# Editing a minibinder against a nucleotidyltransferase domain protein

The surface covered by this binder was a largely hydrophobic patch, formed by several helices and adjoining loops and edged with charged side chains. It belonged to the target, a polymerase beta nucleotidyltransferase domain-containing protein.

Target sequence: MHLPRAIIPKKSMIILNMSTISLGLGAILFSGVQQKLLALCFGNADRSFYTNELIRLAGCGNGPVQRELKRMSAAGLLVSKTVGNQRHYQANRDCPIYPEMASLIRKTFGVSDIVRQAILPVAAQIEVALIYGSIARGEERAGSDIDLLVISDTLTYADLYTLLETAAQTLARPVNPTVYSRAEWTQRISSGNSFVTRVLAQPMLPLIGSEHDARQPAAHGQSEG

The binder had 63 residues in three helices.

Starting sequence: DDEDEEELEELLKLLYRFDEDDPAIEKLYKRNGFWYKFWKRLKKAKKLLKKNIARRRRRRDDD

In silico complex, binder last:
Amino acid sequence: MHLPRAIIPKKSMIILNMSTISLGLGAILFSGVQQKLLALCFGNADRSFYTNELIRLAGCGNGPVQRELKRMSAAGLLVSKTVGNQRHYQANRDCPIYPEMASLIRKTFGVSDIVRQAILPVAAQIEVALIYGSIARGEERAGSDIDLLVISDTLTYADLYTLLETAAQTLARPVNPTVYSRAEWTQRISSGNSFVTRVLAQPMLPLIGSEHDARQPAAHGQSEG
Amino acid sequence: DDEDEEELEELLKLLYRFDEDDPAIEKLYKRNGFWYKFWKRLKKAKKLLKKNIARRRRRRDDD
């Protein structure tokens, strides 16, 4: 008998939150190859990538990746430069709709989608997962850490770090989880903890659950007394 | 619930910032196949969001 690789989310669980609707928009707007390349380049807008690096990181095959890189460069979303025998690609910050495109990618499939996919195997053990910090504010720089908040009564930092290694490789950036139990999180809200207060006062990108679930204590009928 | 509807409306506002008829945008992207497909898919995304906002409003009104 083989246990499932992870808790496979049931259809109803994914459909129940705003992050699911937002991530569905990415698939409507862009092909799978486009989503991966846009996430890499716009998630790391300050650096360029070699073509072979993008092929490895996207994992979609050589031909499809190269065709999309050429197409997106011709469309003005990427800039390219040839160095020796290798072509580099980078997000084009001078594109007239760069802020709108970057915001769309961030909210629907970029860093958020890759991190969410990494933690989906344990989603049933997560009450809330969200990205905060520079990524959520749209102020990311090359090499900026991806800050992930997780509320869970069962998962540890080590559990999440292991799951997030592949996402960190795909994004070419560290992913740093911070894990609280629901009780710990609620206590820090009540005490006015400075970190918690700052996180809740700034934009967040929900992956599992919602911002509302993070701001509220657990429902009295379902929480410890 | 009200927060979910507001988030959908903010996403819809974001999609409306991509205006195919904006003269500045039209000059840059008029004959690019990537953008032609993007505009068609953007119309689908807007329609999906509008349906979801309307559905949430109906559930609220039924309370």
């Amino acid at each position: 008998m083989h246990l499932p690789r992870a808790i496979i989310p049931k259809k109803s669980m994914i459909i129940l939150n705003m992050s699911t609707i937002s991530l569905g928009l990415g698939a409507i707007l862009f092909s799978g190859v486009q989503q991966k390349l846009l996430a890499l380049c716009f998630g790391n807008a300050d650096r360029s990538f070699y073509t072979n690096e993008l092929i490895r990181l996207a994992g979609c095959g050589n031909g499809p990746v190269q065709r999309e890189l050429k197409r997106m460069s011709a469309a003005g979303l990427l800039v390219s430069k040839t160095v020796g025998n290798q072509r580099h690609y980078q997000a084009n910050r001078d594109c007239p709709i760069y802020p709108e495109m970057a915001s769309l990618i961030r909210k629907t499939f970029g860093v958020s989608d890759i991190v969410r996919q990494a933690i989906l195997p344990v989603a049933a053990q997560i009450e809330v997962a969200l990205i905060y910090g520079s990524i959520a504010r749209g102020e990311e720089r090359a090499g900026s850490d991806i800050d992930l908040l997780v509320i869970s009564d069962t998962l540890t930092y080590a559990d999440l770090y292991t799951l997030l290694e592949t996402a960190a490789q795909t994004l070419a950036r560290p992913v740093n989880p911070t894990v609280y139990s629901r009780a710990e999180w609620t206590q820090r809200i009540s005490s006015g903890n400075s970190f918690v207060t700052r996180v809740l006062a700034q934009p967040m990108l929900p992956l599992i659950g919602s911002e509302h679930d993070a701001r509220q204590p657990a429902a009295h009928g379902q929480s410890e007394g | 619930d009200d927060e979910d509807e507001e988030e959908l409306e903010e996403l819809l506002k974001l999609l409306y910032r991509f205006d195919e008829d904006d003269p500045a945008i039209e000059k840059l992207y008029k004959r690019n196949g990537f953008w032609y497909k993007f505009w068609k898919r953007l119309k689908k995304a807007k329609k999906l969001l509008k349906k979801n906002i309307a559905r949430r409003r109906r559930r609220r009104d039924d309370d």

The binder's first helix ran from target Met18 to target Glu100 and Leu104, and its second touched target Pro96 and Ile97. Its third stretched from target Ala75 and Leu77 across target Leu29 to Leu25. Every structure and effect on binding described here was predicted by computation, not measured. Each candidate was made from, and compared with, the best design so far, called the baseline.

1. L8I/R41I/R56F was a poorer predicted binder than the starting design. On the third helix, Ile41 kept the arginine's contacts with target Ile28 and Leu29, while on the first, Ile8 lost target Met18. Position 56 stayed marginal. Binder Leu42 and Leu49 came away from target Leu29 and Leu25, suggesting that the third helix sat less snugly despite its added hydrophobicity.

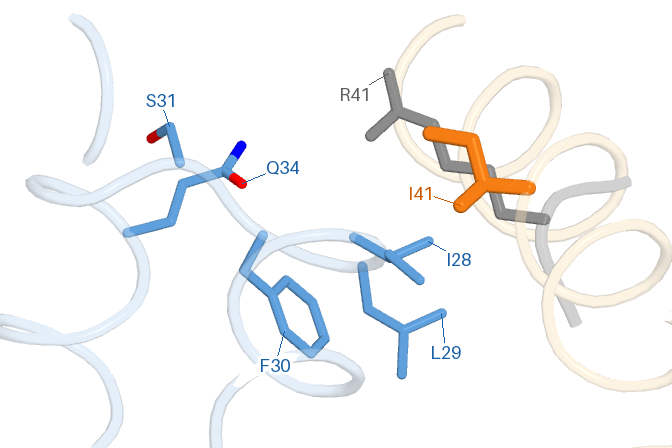
R41I is shown with the old side chain in gray, the new one in orange, and target residues including Ile28 and Leu29 in blue. Dashes in these pictures mark polar contacts in a single prediction; some don't hold up in repeat predictions, and the text doesn't count them.

2. L8I/W35L/R41V ranked far lower, and the binder could not be placed reliably. Binder Trp35 had lain against target Ala75, Leu77, Ile97 and Met101 and hydrogen-bonded to the backbone of that alanine. A leucine side chain can neither cover that area nor donate the bond, a plausible cause, although the other edits may have contributed.

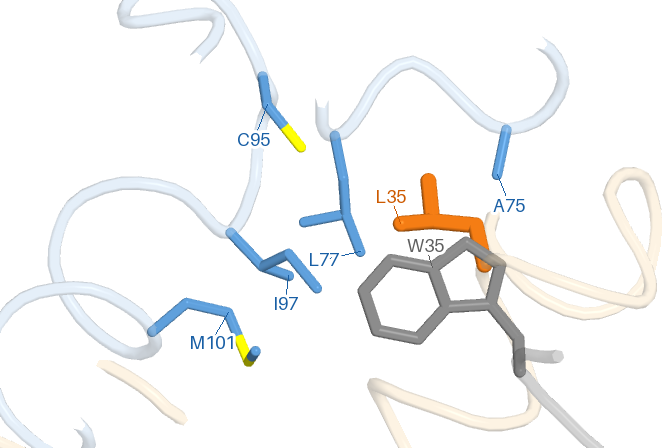
W35L is shown among target Ala75, Leu77, Cys95, Ile97 and Met101.

3. K44I/L49M left predicted binding about the same, so the baseline stood. On the third helix, Met49 rested on target Leu25 as leucine had, one nonpolar chain standing in for another. Ile44, like the lysine before it, only grazed target Ile28.

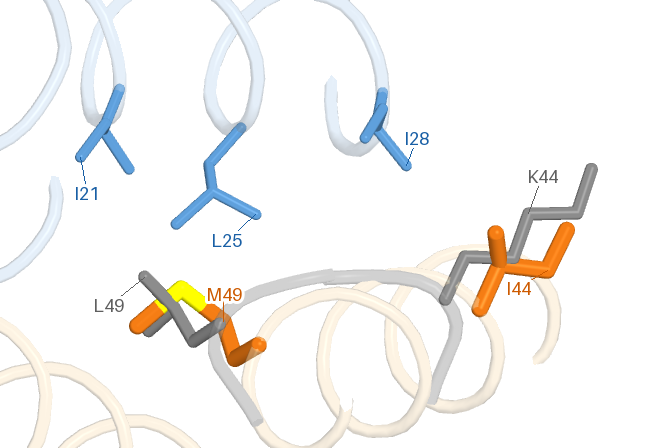
L49M and K44I appear beside target Ile21, Leu25 and Ile28.

4. The predicted effect of E3I/Y29F/F34W was neutral. Binder Trp34 kept most of the phenylalanine's partners, including target Phe30, Met72 and Leu77, and traded contact with target Gln34 for a hydrogen bond to target Glu68. Binder position 3 lost target His212, and position 29 its faint touch on target Ile97. The larger ring apparently fitted, but the combination brought no net gain.

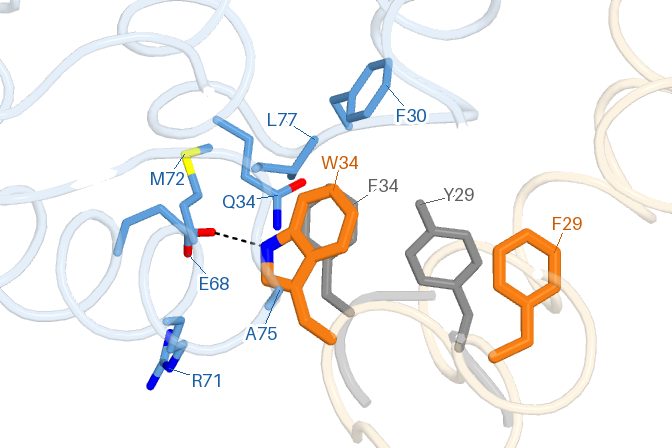
F34W and Y29F are drawn with target residues including Phe30, Glu68, Met72 and Leu77.

5. With L42V/L49R, predicted binding was much weaker, and no dependable arrangement emerged. The two third-helix leucines had covered target Leu29 and Leu25, respectively. Valine is shorter and less suited to a helix, while arginine brings a charge to a nonpolar contact, so either could have been responsible.

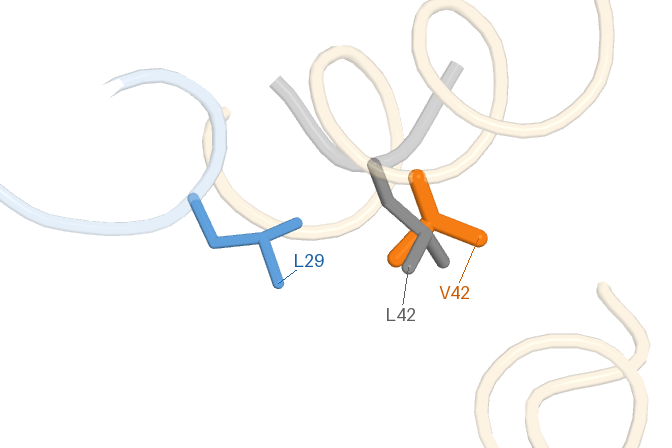
L42V is shown next to target Leu29.

6. E7T/L42P was a far poorer predicted binder, whose position on the target was uncertain. Binder Glu7 had leaned on target Met18, and binder Leu42 on target Leu29. Proline lacks the backbone hydrogen that helical bonding needs, so it probably disturbed the third helix where it crossed the target.

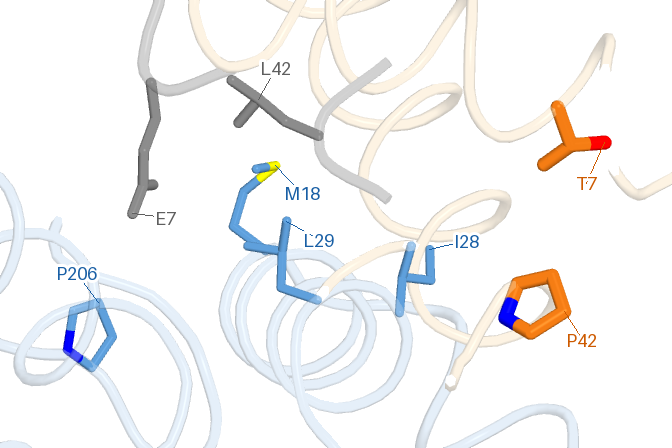
E7T and L42P are laid onto the baseline's pose, with target Met18, Ile28, Leu29 and Pro206.

7. N32F/F38I had a strongly negative predicted effect and gave no trustworthy complex. Binder Asn32, in a loop, had touched target Ala75, and binder Phe38 had sat among target Phe30, Met101 and Leu104. Isoleucine may have been too small to replace that ring, though the bulky loop edit could also have interfered.

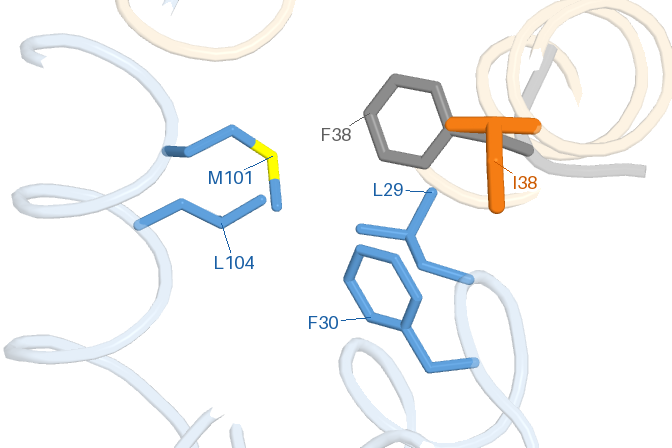
F38I appears among target Leu29, Phe30, Met101 and Leu104.

8. L14P/F18W ranked lower. In the first helix, position 14 gave up target Ser103 and Leu104 for target Glu100. Binder Trp18 hydrogen-bonded to that glutamate but lost the phenylalanine's contacts with target Met101 and Leu104. The binder shifted, perhaps because proline distorted the helix, and the new polar contacts apparently did not repay the lost hydrophobic ones.

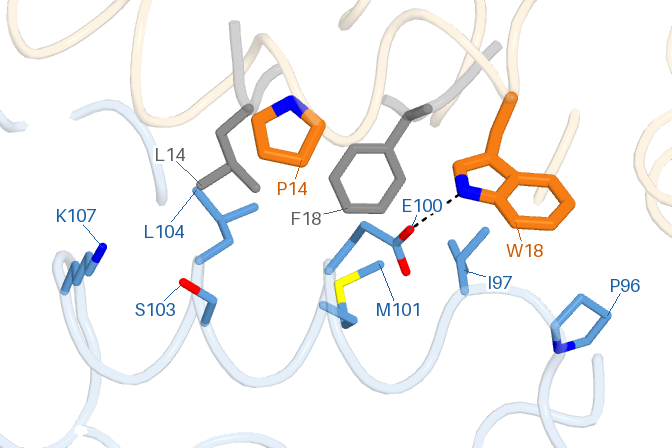
F18W and L14P are shown with target residues including Ile97, Glu100, Met101 and Leu104.

9. Predicted binding was far weaker for L14I/L42W. Binder Ile14 held on to target Ser103 and Leu104 and added Lys107, but binder Trp42 only skimmed target Leu29. Binder Phe34 and Phe38 lost target Phe30 and Leu104, respectively. Tryptophan may have been too bulky here, although these modest contact changes do not fully explain so large a drop.

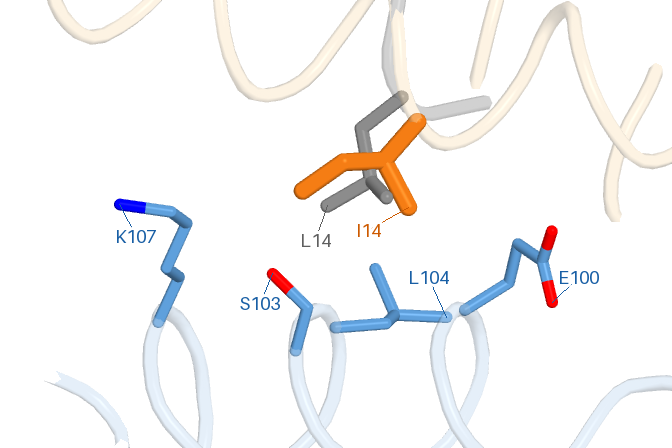
L14I is drawn with target Glu100, Ser103, Leu104 and Lys107.

10. E3P/R41K/K44I was a better predicted binder and became the baseline. Binder Lys41 preserved both the positive charge and the contacts with target Ile28 and Leu29, while binder Ile44 settled against that same isoleucine. Pro3 lost the glutamate's contact with target His212, and binder Arg17 gained a salt bridge to target Glu100. K44I had brought no gain in candidate 3, so the credit belongs to the combination.

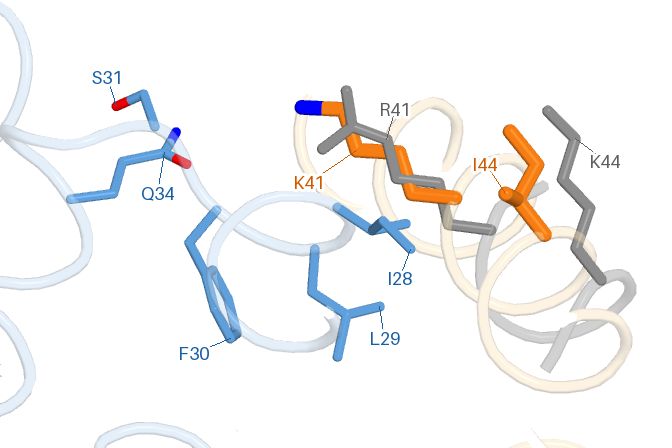
R41K and K44I appear with target residues including Ile28, Leu29 and Phe30.

11. N52Q/R55A/R56A ranked level with the new baseline and was not kept. Late in the third helix, Arg56 had hydrogen-bonded to the backbone of target Leu16, which binder Asn52 and Arg55 only brushed. None of the replacements held a lasting contact, suggesting that this edge contributed little.

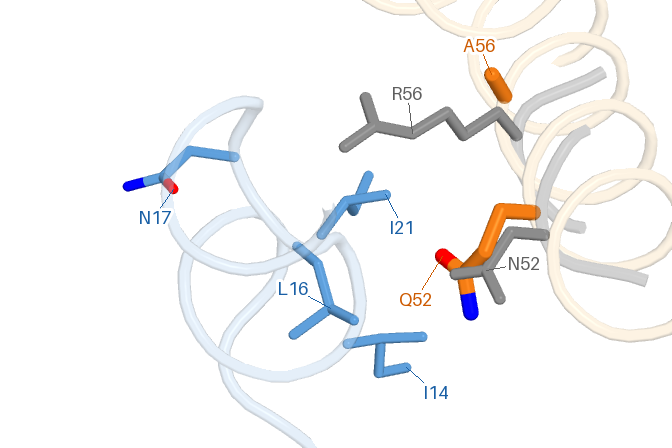
N52Q and R56A are shown near target Ile14, Leu16, Asn17 and Ile21.

12. L8I/R17S made no appreciable difference to predicted binding. Binder Ile8 retained target Met18 but not Ile21, and binder Ser17 lost the salt bridge to target Glu100. That bridge therefore seemed dispensable, as charge pairs exposed to water often are. The result also made L8I a less likely sole cause of the losses in candidates 1 and 2.

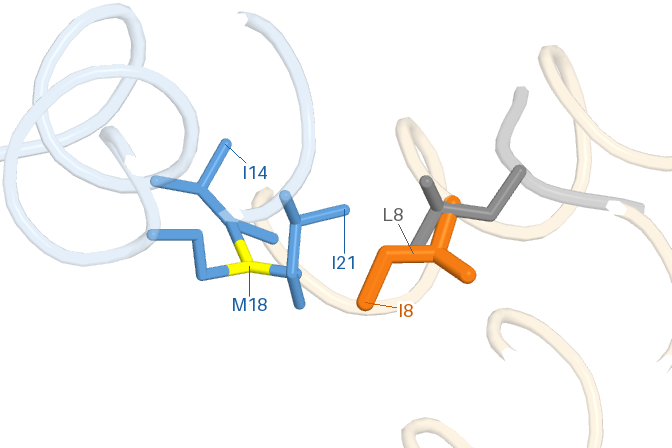
L8I is drawn beside target Ile14, Met18 and Ile21.

13. F18H/K41F ranked much lower, with no convincing placement on the target. Binder Phe18 had nestled among target Ile97, Glu100, Met101 and Leu104, a mostly nonpolar site that probably suits the smaller, more polar histidine poorly. Replacing flexible Lys41 with a rigid ring beside target Ile28 and Leu29 may also have hurt.

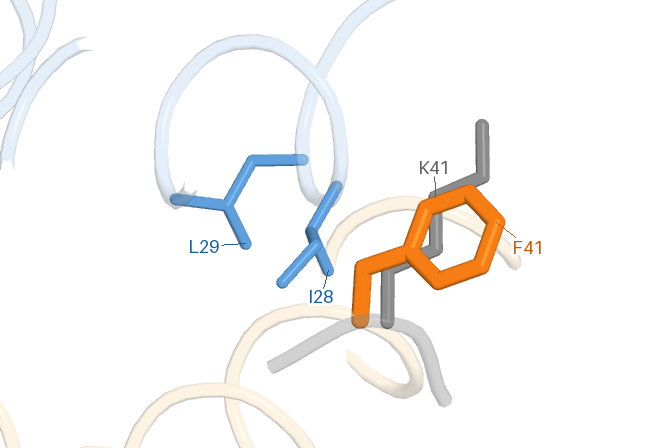
K41F is laid onto the baseline's pose beside target Ile28 and Leu29.

14. For D4P/I25L/R59Y, predicted binding was essentially unchanged. Leu25 on the binder's second helix reached target Pro96 as well as Ile97, whereas binder Pro4 and Tyr59 found no consistent partner. The binder shifted, and its Glu7 and Leu8 left target Met18, so small gains and losses may have cancelled.

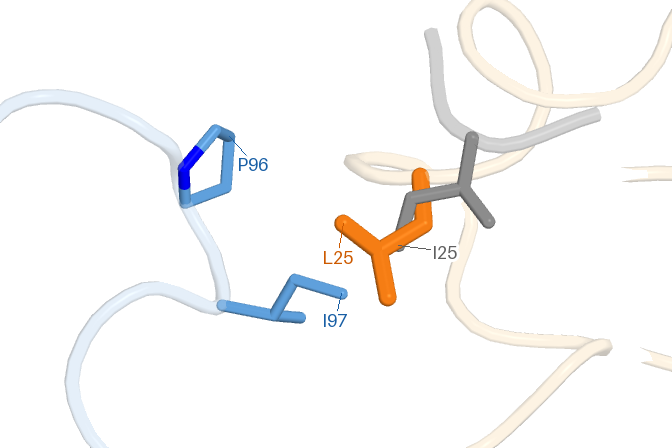
I25L is shown with target Pro96 and Ile97.

15. E7F/L42M had a neutral predicted effect, leaving the baseline in place. Binder Phe7 made only glancing contact with target Met18, Ser22 and Lys107, where glutamate had rested on the methionine. Binder Met42 kept the contact with target Leu29. Flexible, helix-friendly and close to leucine in size, methionine plausibly fitted better than valine, proline or tryptophan had.

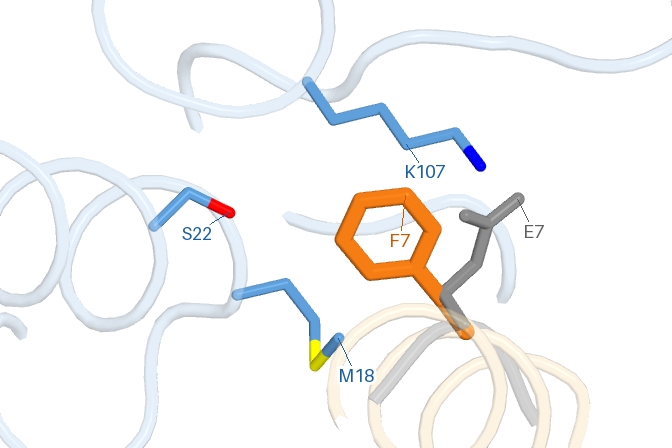
E7F appears with target Met18, Ser22 and Lys107, with the old binder laid onto the new pose.

16. With A45G/L48Y, predicted binding was stronger, and both edits were kept. Binder Leu48 had scarcely reached target Leu25 and Ile28. Tyr48 lay across target Ile21, Gly24, Leu25 and Ile28 and hydrogen-bonded to the backbone of Ile21. A helical glycine leaves an opening that can accept a flat ring, which may explain the fit. Binder Gly45 lost the alanine's contact with target Leu29 but may have made room; neither edit was tested alone.

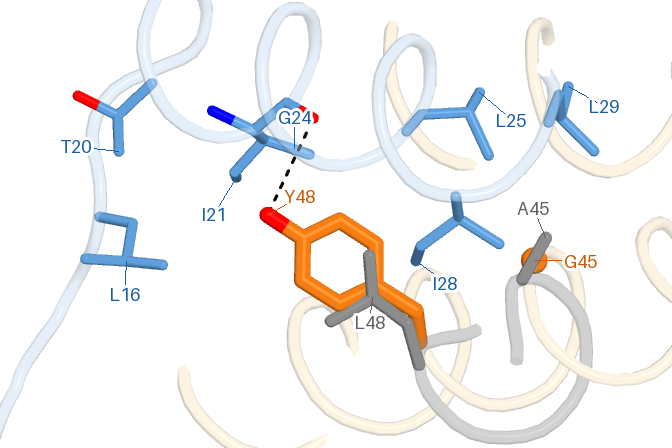
L48Y and A45G are shown with target residues including Ile21, Gly24, Leu25 and Ile28.

Candidate 16 was the best design overall. It carried E3P/R41K/K44I/A45G/L48Y and ranked higher than the starting design.

Final sequence: DDPDEEELEELLKLLYRFDEDDPAIEKLYKRNGFWYKFWKKLKIGKKYLKKNIARRRRRRDDD

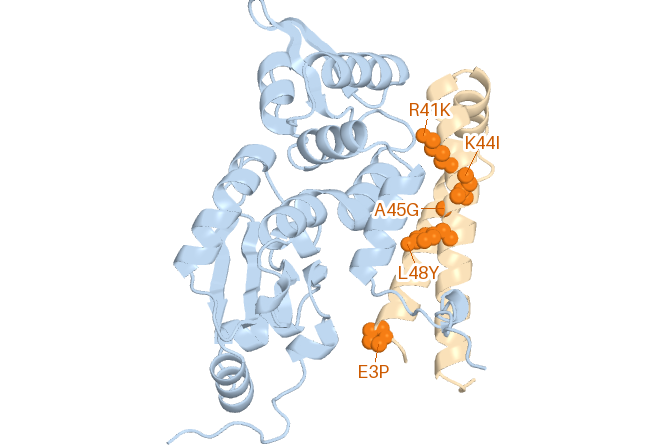
The final complex is shown with the target in pale blue, the binder in pale orange, and side chains that differ from the start as orange spheres.

Because edits always came in groups, the preferences at single positions are inferences. The predictions favored an aromatic core on the binder: Phe18 against target Ile97, Met101 and Leu104, Trp35 bonded to the backbone of target Ala75, and Phe38 against target Phe30 and Met101. Beside these, binder position 34 accepted phenylalanine or tryptophan, and leucine fared best at position 14.

Along the target helix from Ile21 to Leu29, the predictions favored binder Tyr48 paired with Gly45, together with Ile44, a long, positively charged side chain at 41, and leucine or methionine at 42 and 49. Polar contacts from binder Arg17 and Arg56 appeared optional. The predictions disfavored combinations that shrank the core aromatics, placed proline within a helix at 14 or 42, made 41 hydrophobic, changed the size of 42 markedly, or put a charge at 49.